Side-chain changes in an antibody Fv modelled against a Parcubacteria toxin-antitoxin repressor

The target is a cytotoxic translational repressor of a toxin-antitoxin stability system from the Parcubacteria group, possibly one domain of it: MDSTEKLLRKISKDDRAILNKLTDDLQVPLLRKNMDILKLADSDYFRVRKGKFRAIFHFEGKEAIVDSVRLRNEKTYRDL

The starting Fv is: VH: EVQLQQSGAELVKAGASVKLSCPASGLTIKSRYMHWVKQRPEQGLEWIGRILPLFGNEKFDPKFQGKATITADTSSNTAYLQLSSLTSEDTAVYYCARLSNYRMGYWGQGTTLTVSS VL: DIQMTQSSSSFSVSLGDRVTITCKATEDIYEYLAWYQQKPGSAPRLLISGANELQTGVPSRFSGSGSGKDYTLSITSLQTEDVATYYCQQNLNLVWTFGGGTKLEIK

Predicted structure:
Amino acid sequence: MDSTEKLLRKISKDDRAILNKLTDDLQVPLLRKNMDILKLADSDYFRVRKGKFRAIFHFEGKEAIVDSVRLRNEKTYRDL
Amino acid sequence: EVQLQQSGAELVKAGASVKLSCPASGLTIKSRYMHWVKQRPEQGLEWIGRILPLFGNEKFDPKFQGKATITADTSSNTAYLQLSSLTSEDTAVYYCARLSNYRMGYWGQGTTLTVSS
Amino acid sequence: DIQMTQSSSSFSVSLGDRVTITCKATEDIYEYLAWYQQKPGSAPRLLISGANELQTGVPSRFSGSGSGKDYTLSITSLQTEDVATYYCQQNLNLVWTFGGGTKLEIK
Repeated sequence: MDSTEKLLRKISKDDRAILNKLTDDLQVPLLRKNMDILKLADSDYFRVRKGKFRAIFHFEGKEAIVDSVRLRNEKTYRDL
Repeated sequence: EVQLQQSGAELVKAGASVKLSCPASGLTIKSRYMHWVKQRPEQGLEWIGRILPLFGNEKFDPKFQGKATITADTSSNTAYLQLSSLTSEDTAVYYCARLSNYRMGYWGQGTTLTVSS
Repeated sequence: DIQMTQSSSSFSVSLGDRVTITCKATEDIYEYLAWYQQKPGSAPRLLISGANELQTGVPSRFSGSGSGKDYTLSITSLQTEDVATYYCQQNLNLVWTFGGGTKLEIK
């Protein structure tokens, strides 16, 4: 069971709604341009952040293909 | 080669439920949106809904809310359409489909559902 | 909810004709528009995606155009095998809506 599947078993219904919206919005160019997206160095992959989540995706044509989702483990954790 | 090889024809009694399958080959569906379309005899195409298998992220046309359930099994690379409380209005061909915005539309061959009284 | 209207349910056509089929959306769909051909007993065949992107293996006599709410499919020299029903479809926001279809019939 990969890390994305493990995460999905642990998150609330409200958190799933955030993930659903995140992946759907990635498919819409007008919405995508306002999202927190960064191209990962030396790759064809991108990272998008929303709320407590970070997702890795790549493009096939105009379609964003979500490869994985993880908790953001950046400065929010460290501020505790 | 991508193929959506839908399950065979179904004859089902009114009031029952049915589950139609769409195993995919040549494409991993886990991170890709899979759609279902209905076509009654001599009628147009009606979008039922779609799923992103990775999350079970589904959406339906309002007229199919409560009628249709869309699921997927990423381990078998198969999308499913379940129809409940069948009536004669549900007699149709059901297609699974995927559209790449750039290059490729993939349509299954369709599954004919006949609902008998 | 975006709805798609094809203004004619059928056209009577002759071989060699230029045929134009129109499709109107209730909202801007930003060229997220596909055209399908369907013959009796077969699944729909994707002809054009992105309003104007011809699919591999589709004859060049087919073309698509349009923007905003108004889109067209053109066949510049109708062939016998082009007699079919044609559907437009919007695919913005991962929700599909089909037009009602336009059937081409030989005069």

Binder residues carry H: for the heavy chain or L: for the light chain, and target residues have no prefix. Numbering is sequential along each chain. All structures and binding effects described here are computed, not measured.

The site spans helices, strands and loops and is rich in acidic residues. At the start, H:Lys30 forms salt bridges with Asp2 and Glu5, H:Arg32 with Glu60, H:Arg50 with Asp24 and H:Arg98 with Glu63. CDR-H2 lies against the helical surface around Leu8, Asn20 and Thr23, while CDR-L1 covers Pro29 and Leu30. Each mutant is made from and compared with the reference, the best design so far.

1. H:Lys30, which pairs with Asp2 and Glu5, changes to Met, and L:Leu94, which rests on Asp24 and Gln27, changes to Phe. The calculation strongly disfavors this mutant. No reliable pose emerges, so new contacts cannot be described. Met cannot form salt bridges and Phe needs more room than Leu, so either change could be responsible.

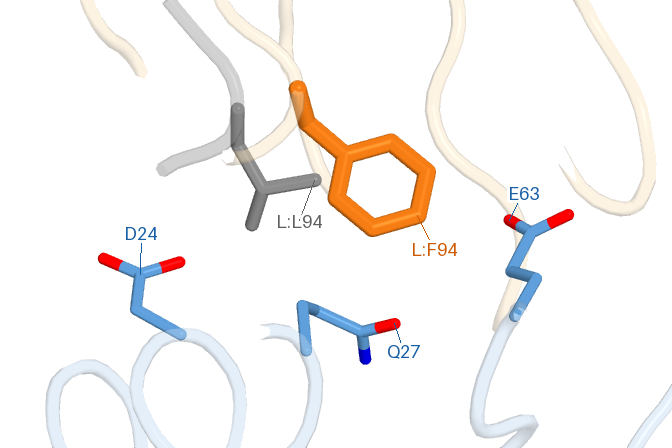
L:Leu94 to Phe near Asp24, Gln27 and Glu63, with the old side chain gray, the new one orange and target residues blue. Dashes in these pictures mark polar contacts in a single prediction; a bond that most other predictions lack is treated as absent in the text.

2. H:Ser31 in CDR-H1, hydrogen-bonded to the backbone of strand residue Val66, changes to Gly. This is predicted to be highly damaging. Gly still bonds to Val66 through its own backbone and H:Arg32 gains contact with Ile65, but H:Asn57 loses hydrogen bonds to Asn20 and Thr23. Removing the side chain may leave the loop too flexible.

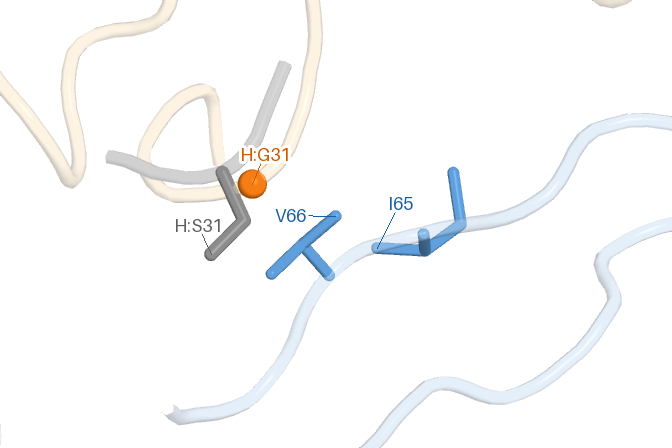
H:Ser31 to Gly beside Ile65 and Val66.

3. Three changes come together: H:Arg98 to Lys, L:Tyr32 to Phe and L:Leu92 to Met. The old residues respectively pair with Glu63, rest on Pro29 and graze Val28. The combination is heavily disfavored by the calculation. Lys keeps the salt bridge, Phe covers Pro29 and Lys62, and Met still grazes Val28. These largely preserved contacts do not explain the result.

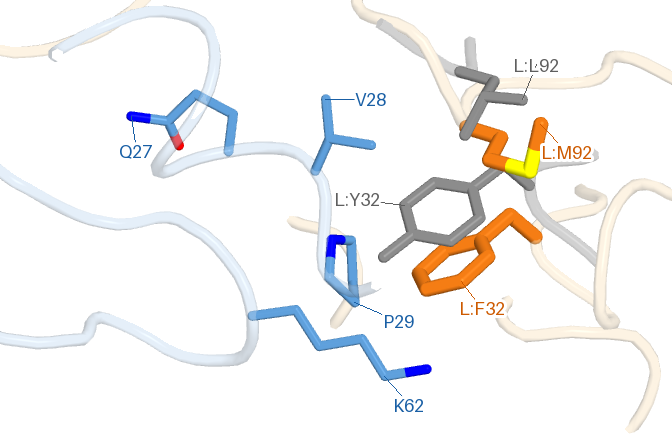
L:Tyr32 to Phe and L:Leu92 to Met near Gln27, Val28, Pro29 and Lys62.

4. H:Phe55 changes to Thr and H:Arg103 to Pro. The Phe lies against Leu8, Leu19, Thr23, Val66 and Val69 and makes a backbone hydrogen bond to Arg16, whereas the Arg has no stable contact. The pair is predicted to be advantageous and becomes the reference. Thr only brushes Arg16 and Asn20, Pro makes no lasting contact, and H:Asn57 loses bonds to Asn20 and Thr23. The contacts do not account for the gain. Pro may stiffen CDR-H3 or Thr may relieve crowding, but neither is tested alone.

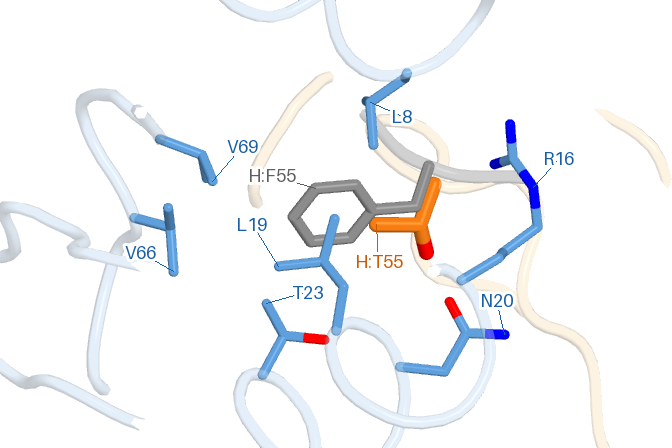
H:Phe55 to Thr among Leu8, Arg16, Leu19, Asn20, Thr23, Val66 and Val69.

5. H:Arg98, the partner of Glu63, changes to Asn; H:Ser100, at the edge of Glu63, to Asp; and L:Tyr30, which lies on Leu30, to Leu. The predicted damage is large. The new Leu keeps its contact, but Asn loses the salt bridge and Asp brings a negative charge against Glu63. Replacing attraction with repulsion is a likely cause.

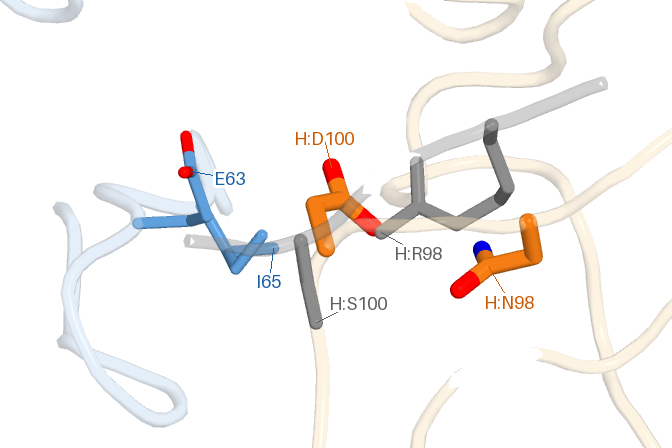
H:Ser100 to Asp and H:Arg98 to Asn near Glu63 and Ile65.

6. H:Ser31, bonded to the Val66 backbone, changes to Lys. The calculation favors this mutant, which becomes the reference. Lys lies along Asp67 and hydrogen-bonds to its backbone, while H:Thr55 gains contact with Leu8 and H:Leu54 leaves Val66. A long, positive side chain probably suits this acidic stretch of strand.

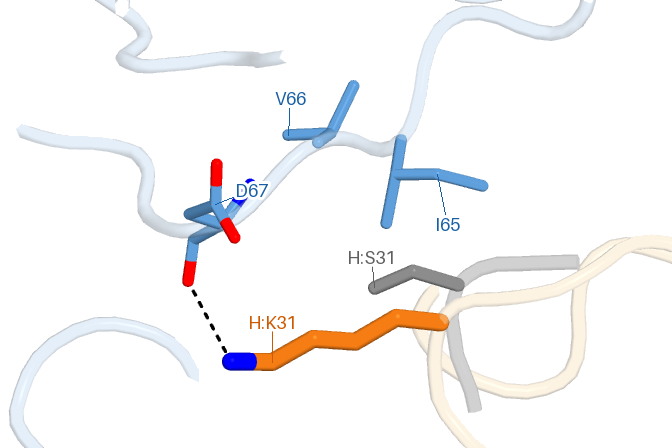
H:Ser31 to Lys beside Ile65, Val66 and Asp67.

7. H:Tyr102 in CDR-H3, which has no persistent target contact in the reference, changes to Asp. The change is predicted to be tolerated without clear gain, so the reference stays. Asp only skims Glu60 and Gly61, and L:Leu94 loses contact with Val28. The aromatic ring appears to contribute little here.

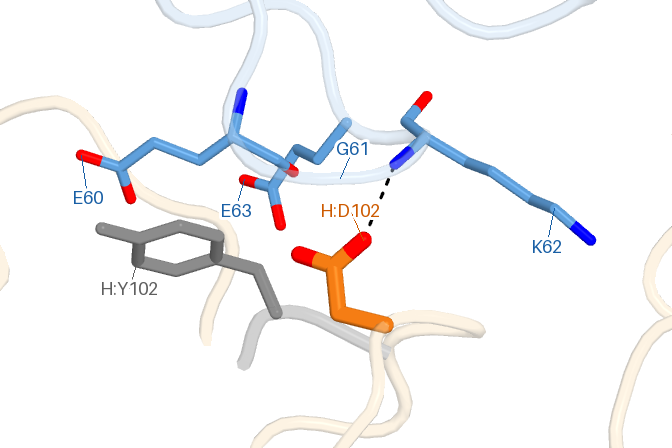
H:Tyr102 to Asp near Glu60, Gly61, Lys62 and Glu63.

8. H:Lys31, which lies along Asp67 and bonds to its backbone, changes to Val. This mutant is disfavored by the calculation. Val rests on Ile65 instead, and H:Tyr33 loses its bond to the Thr23 backbone. A short hydrophobic contact seems a poor substitute for the reach and charge of Lys.

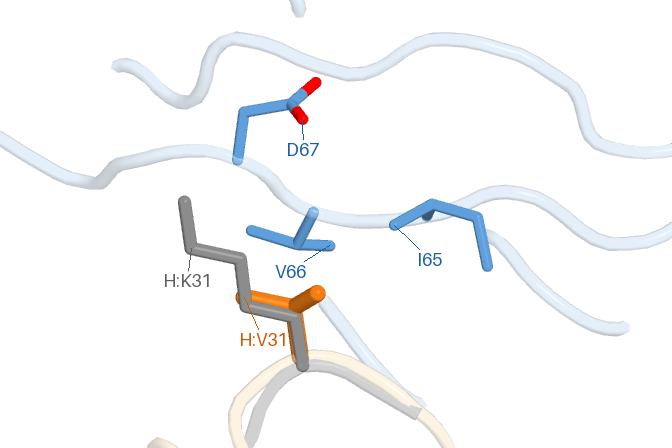
H:Lys31 to Val beside Ile65, Val66 and Asp67.

9. In CDR-H2, H:Leu54 changes to Ala and H:Asn57 to Asp. The Leu covers Thr4 and Leu8, and the Asn lies on Asn20 and hydrogen-bonds to Asp24. Together the changes are predicted to be severely damaging. Ala scarcely reaches Leu8, and Asp stays on Asn20 but sets its charge close to Asp24. Both lost packing and repulsion may contribute.

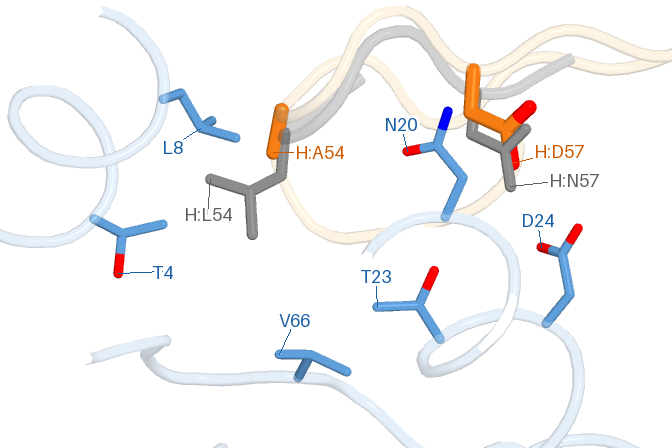
H:Asn57 to Asp and H:Leu54 to Ala near Thr4, Leu8, Asn20, Thr23, Asp24 and Val66.

10. H:Arg98, paired with Glu63, changes to Ser, and L:Glu53, in marginal contact with Lys62, changes to Asp. The calculation disfavors the pair. Neither shorter residue holds a target contact. Among several shifts elsewhere, H:Lys31 gains a salt bridge with Asp67, which apparently cannot offset the one lost at Glu63.

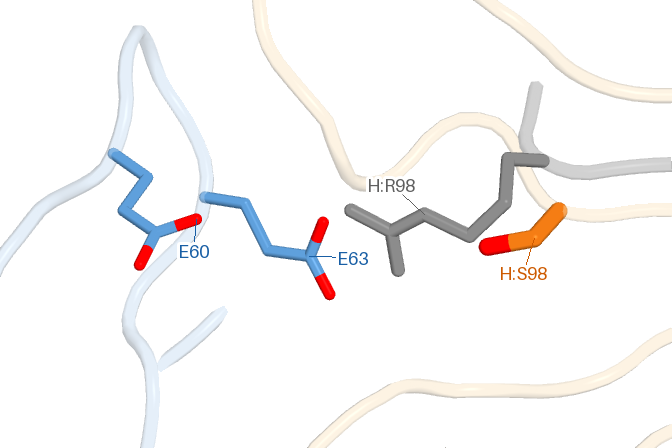
H:Arg98 to Ser near Glu60 and Glu63.

11. H:Leu54 changes to Tyr, H:Asn57 to Thr and H:Asn101 to Lys. The old residues respectively cover Thr4 and Leu8, engage Asn20 and Asp24, and brush Gly61 and Lys62. The mutant is strongly disfavored by the calculation. Tyr hydrogen-bonds to Asp2, Thr4 and the Asp67 backbone, Thr bonds to Asn20 but not Asp24, and Lys finds no stable partner. H:Tyr33 also releases Thr23, and L:Tyr30 leaves Leu30. The larger ring may gain its bonds at the cost of fit elsewhere, although its effect is not isolated.

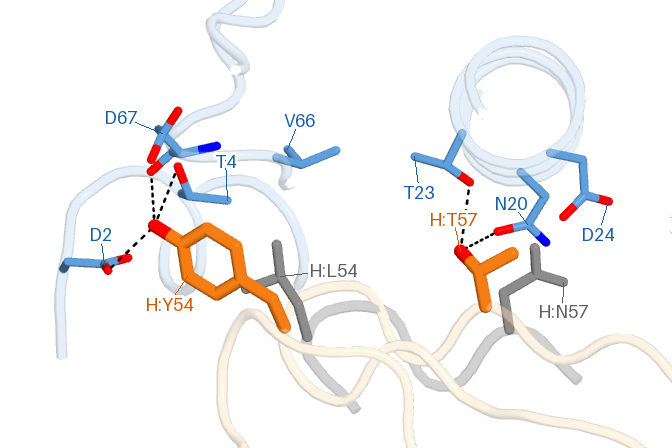
H:Leu54 to Tyr and H:Asn57 to Thr near Asp2, Thr4, Asn20, Thr23, Asp24, Val66 and Asp67.

12. H:Leu52, which sits against Thr23, changes to Arg. The substitution is predicted to be damaging. Arg bonds to the backbones of Thr23 and Ala64 and touches Val66, while H:Tyr33 loses its own bond to Thr23. The new charge forms no salt bridge, so burying it probably costs more than its hydrogen bonds return.

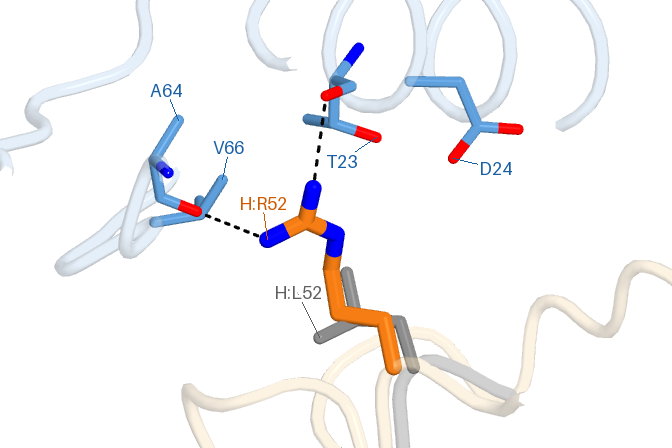
H:Leu52 to Arg among Thr23, Asp24, Ala64 and Val66.

13. H:Asn57, which engages Asn20 and Asp24, changes to Asp; H:Asn101, at the fringe of Gly61 and Lys62, to Ser; and L:Tyr30, on Leu30, to Glu. The calculation disfavors this set by a wide margin. Ser gains a hydrogen bond to Glu63, but Asp again faces Asp24 and Glu loses Leu30. Charge repulsion and lost hydrophobic cover are both plausible causes.

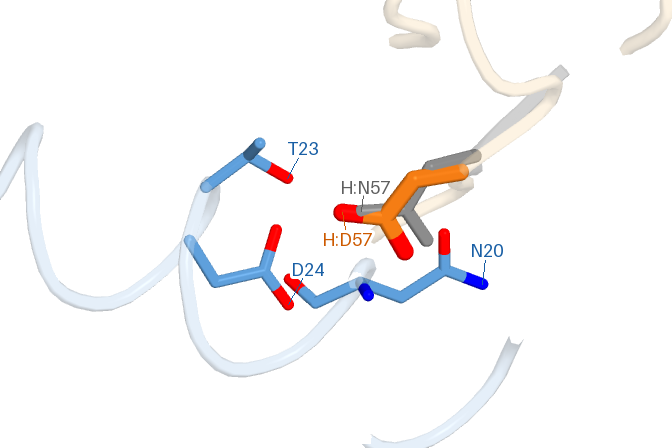
H:Asn57 to Asp near Asn20, Thr23 and Asp24.

14. H:Asn101 changes to Arg, H:Tyr102 to Asp and L:Leu92 to Phe. The Asn brushes Gly61 and Lys62, the Tyr has no stable contact, and the Leu grazes Val28 and Pro29. This mutant is favored by the calculation and becomes the reference. Arg bonds to the Gln27 backbone and lies on Lys62, Asp sits on Gly61 and Lys62 and bonds to the Lys62 backbone, and Phe reaches Leu30. H:Lys31 gains a salt bridge with Asp67, although H:Tyr33 loses bonds to Thr23 and Glu63. Firmer contacts at these marginal positions probably explain the gain. Because Asp alone is neutral in mutant 7, the benefit likely needs at least one of the other changes.

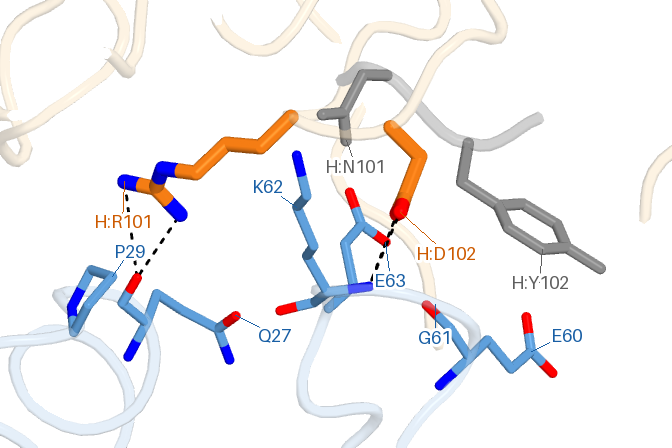
H:Tyr102 to Asp and H:Asn101 to Arg near Gln27, Pro29 and Glu60 to Glu63, with the old binder superimposed on the new pose.

15. H:Asn57, hydrogen-bonded to Asn20 and Asp24, changes to Trp; L:Tyr32, on Pro29, to Phe; and L:Phe92, on Leu30, to Tyr. The result is predicted to be highly damaging. Trp lies against Arg16 and Asn20 without those bonds, Phe keeps Pro29, and Tyr only skims Val28, Pro29 and Leu30. The lost hydrogen bonds and looser packing may both matter.

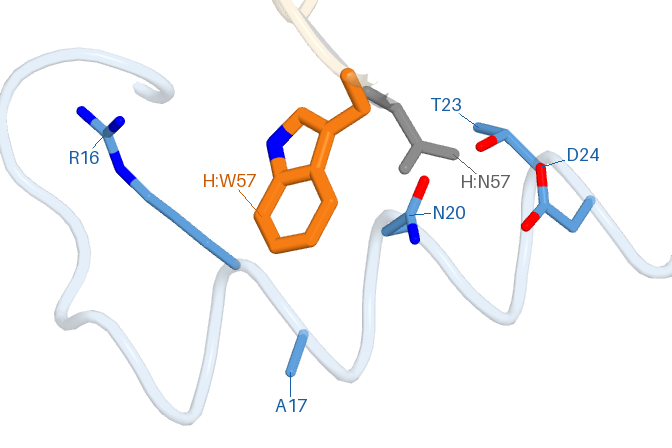
H:Asn57 to Trp near Arg16, Ala17, Asn20, Thr23 and Asp24.

The best design is mutant 14, which the calculation strongly favors over the start and models with a confident interface. It carries H:Ser31 to Lys, H:Phe55 to Thr, H:Asn101 to Arg, H:Tyr102 to Asp, H:Arg103 to Pro and L:Leu92 to Phe.

Its sequence is: VH: EVQLQQSGAELVKAGASVKLSCPASGLTIKKRYMHWVKQRPEQGLEWIGRILPLTGNEKFDPKFQGKATITADTSSNTAYLQLSSLTSEDTAVYYCARLSRDPMGYWGQGTTLTVSS VL: DIQMTQSSSSFSVSLGDRVTITCKATEDIYEYLAWYQQKPGSAPRLLISGANELQTGVPSRFSGSGSGKDYTLSITSLQTEDVATYYCQQNFNLVWTFGGGTKLEIK

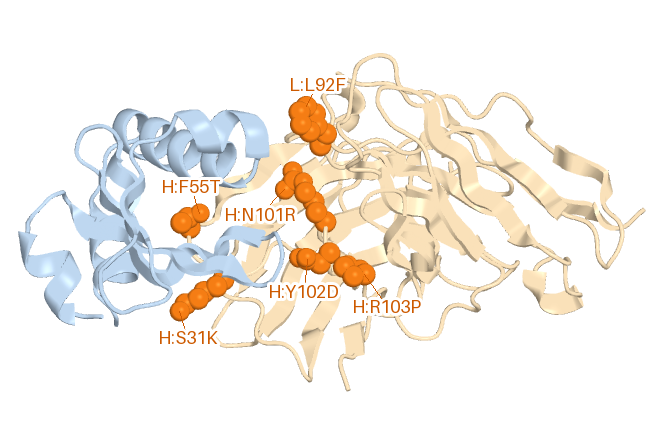
The whole final complex, with the target pale blue, the binder pale orange and side chains that differ from the start as orange spheres.

Against this target, the predictions favor positive side chains facing the acidic residues: H:Lys30 at Asp2 and Glu5, H:Lys31 at Asp67, H:Arg32 at Glu60, H:Arg50 and H:Lys59 at Asp24, and H:Arg98 at Glu63. Of these, only position 31 is varied alone, and there Lys outperforms Ser, Gly and Val. Around Lys62, the favored design places H:Arg101 and H:Asp102, with L:Glu53 supplying a salt bridge.

Elsewhere the predictions favor Leu at H:52 and H:54, a neutral hydrogen-bonding Asn at H:57, and aromatic rings at L:30, L:32 and L:92 over Pro29 and Leu30. Thr at H:55 and Pro at H:103 are favored as a pair. The calculation disfavors Arg at H:52 and mutants that put Asp beside Asp24 or Glu63 or replace H:Asn57 or H:Arg98, although the evidence for these last cases comes from combined changes.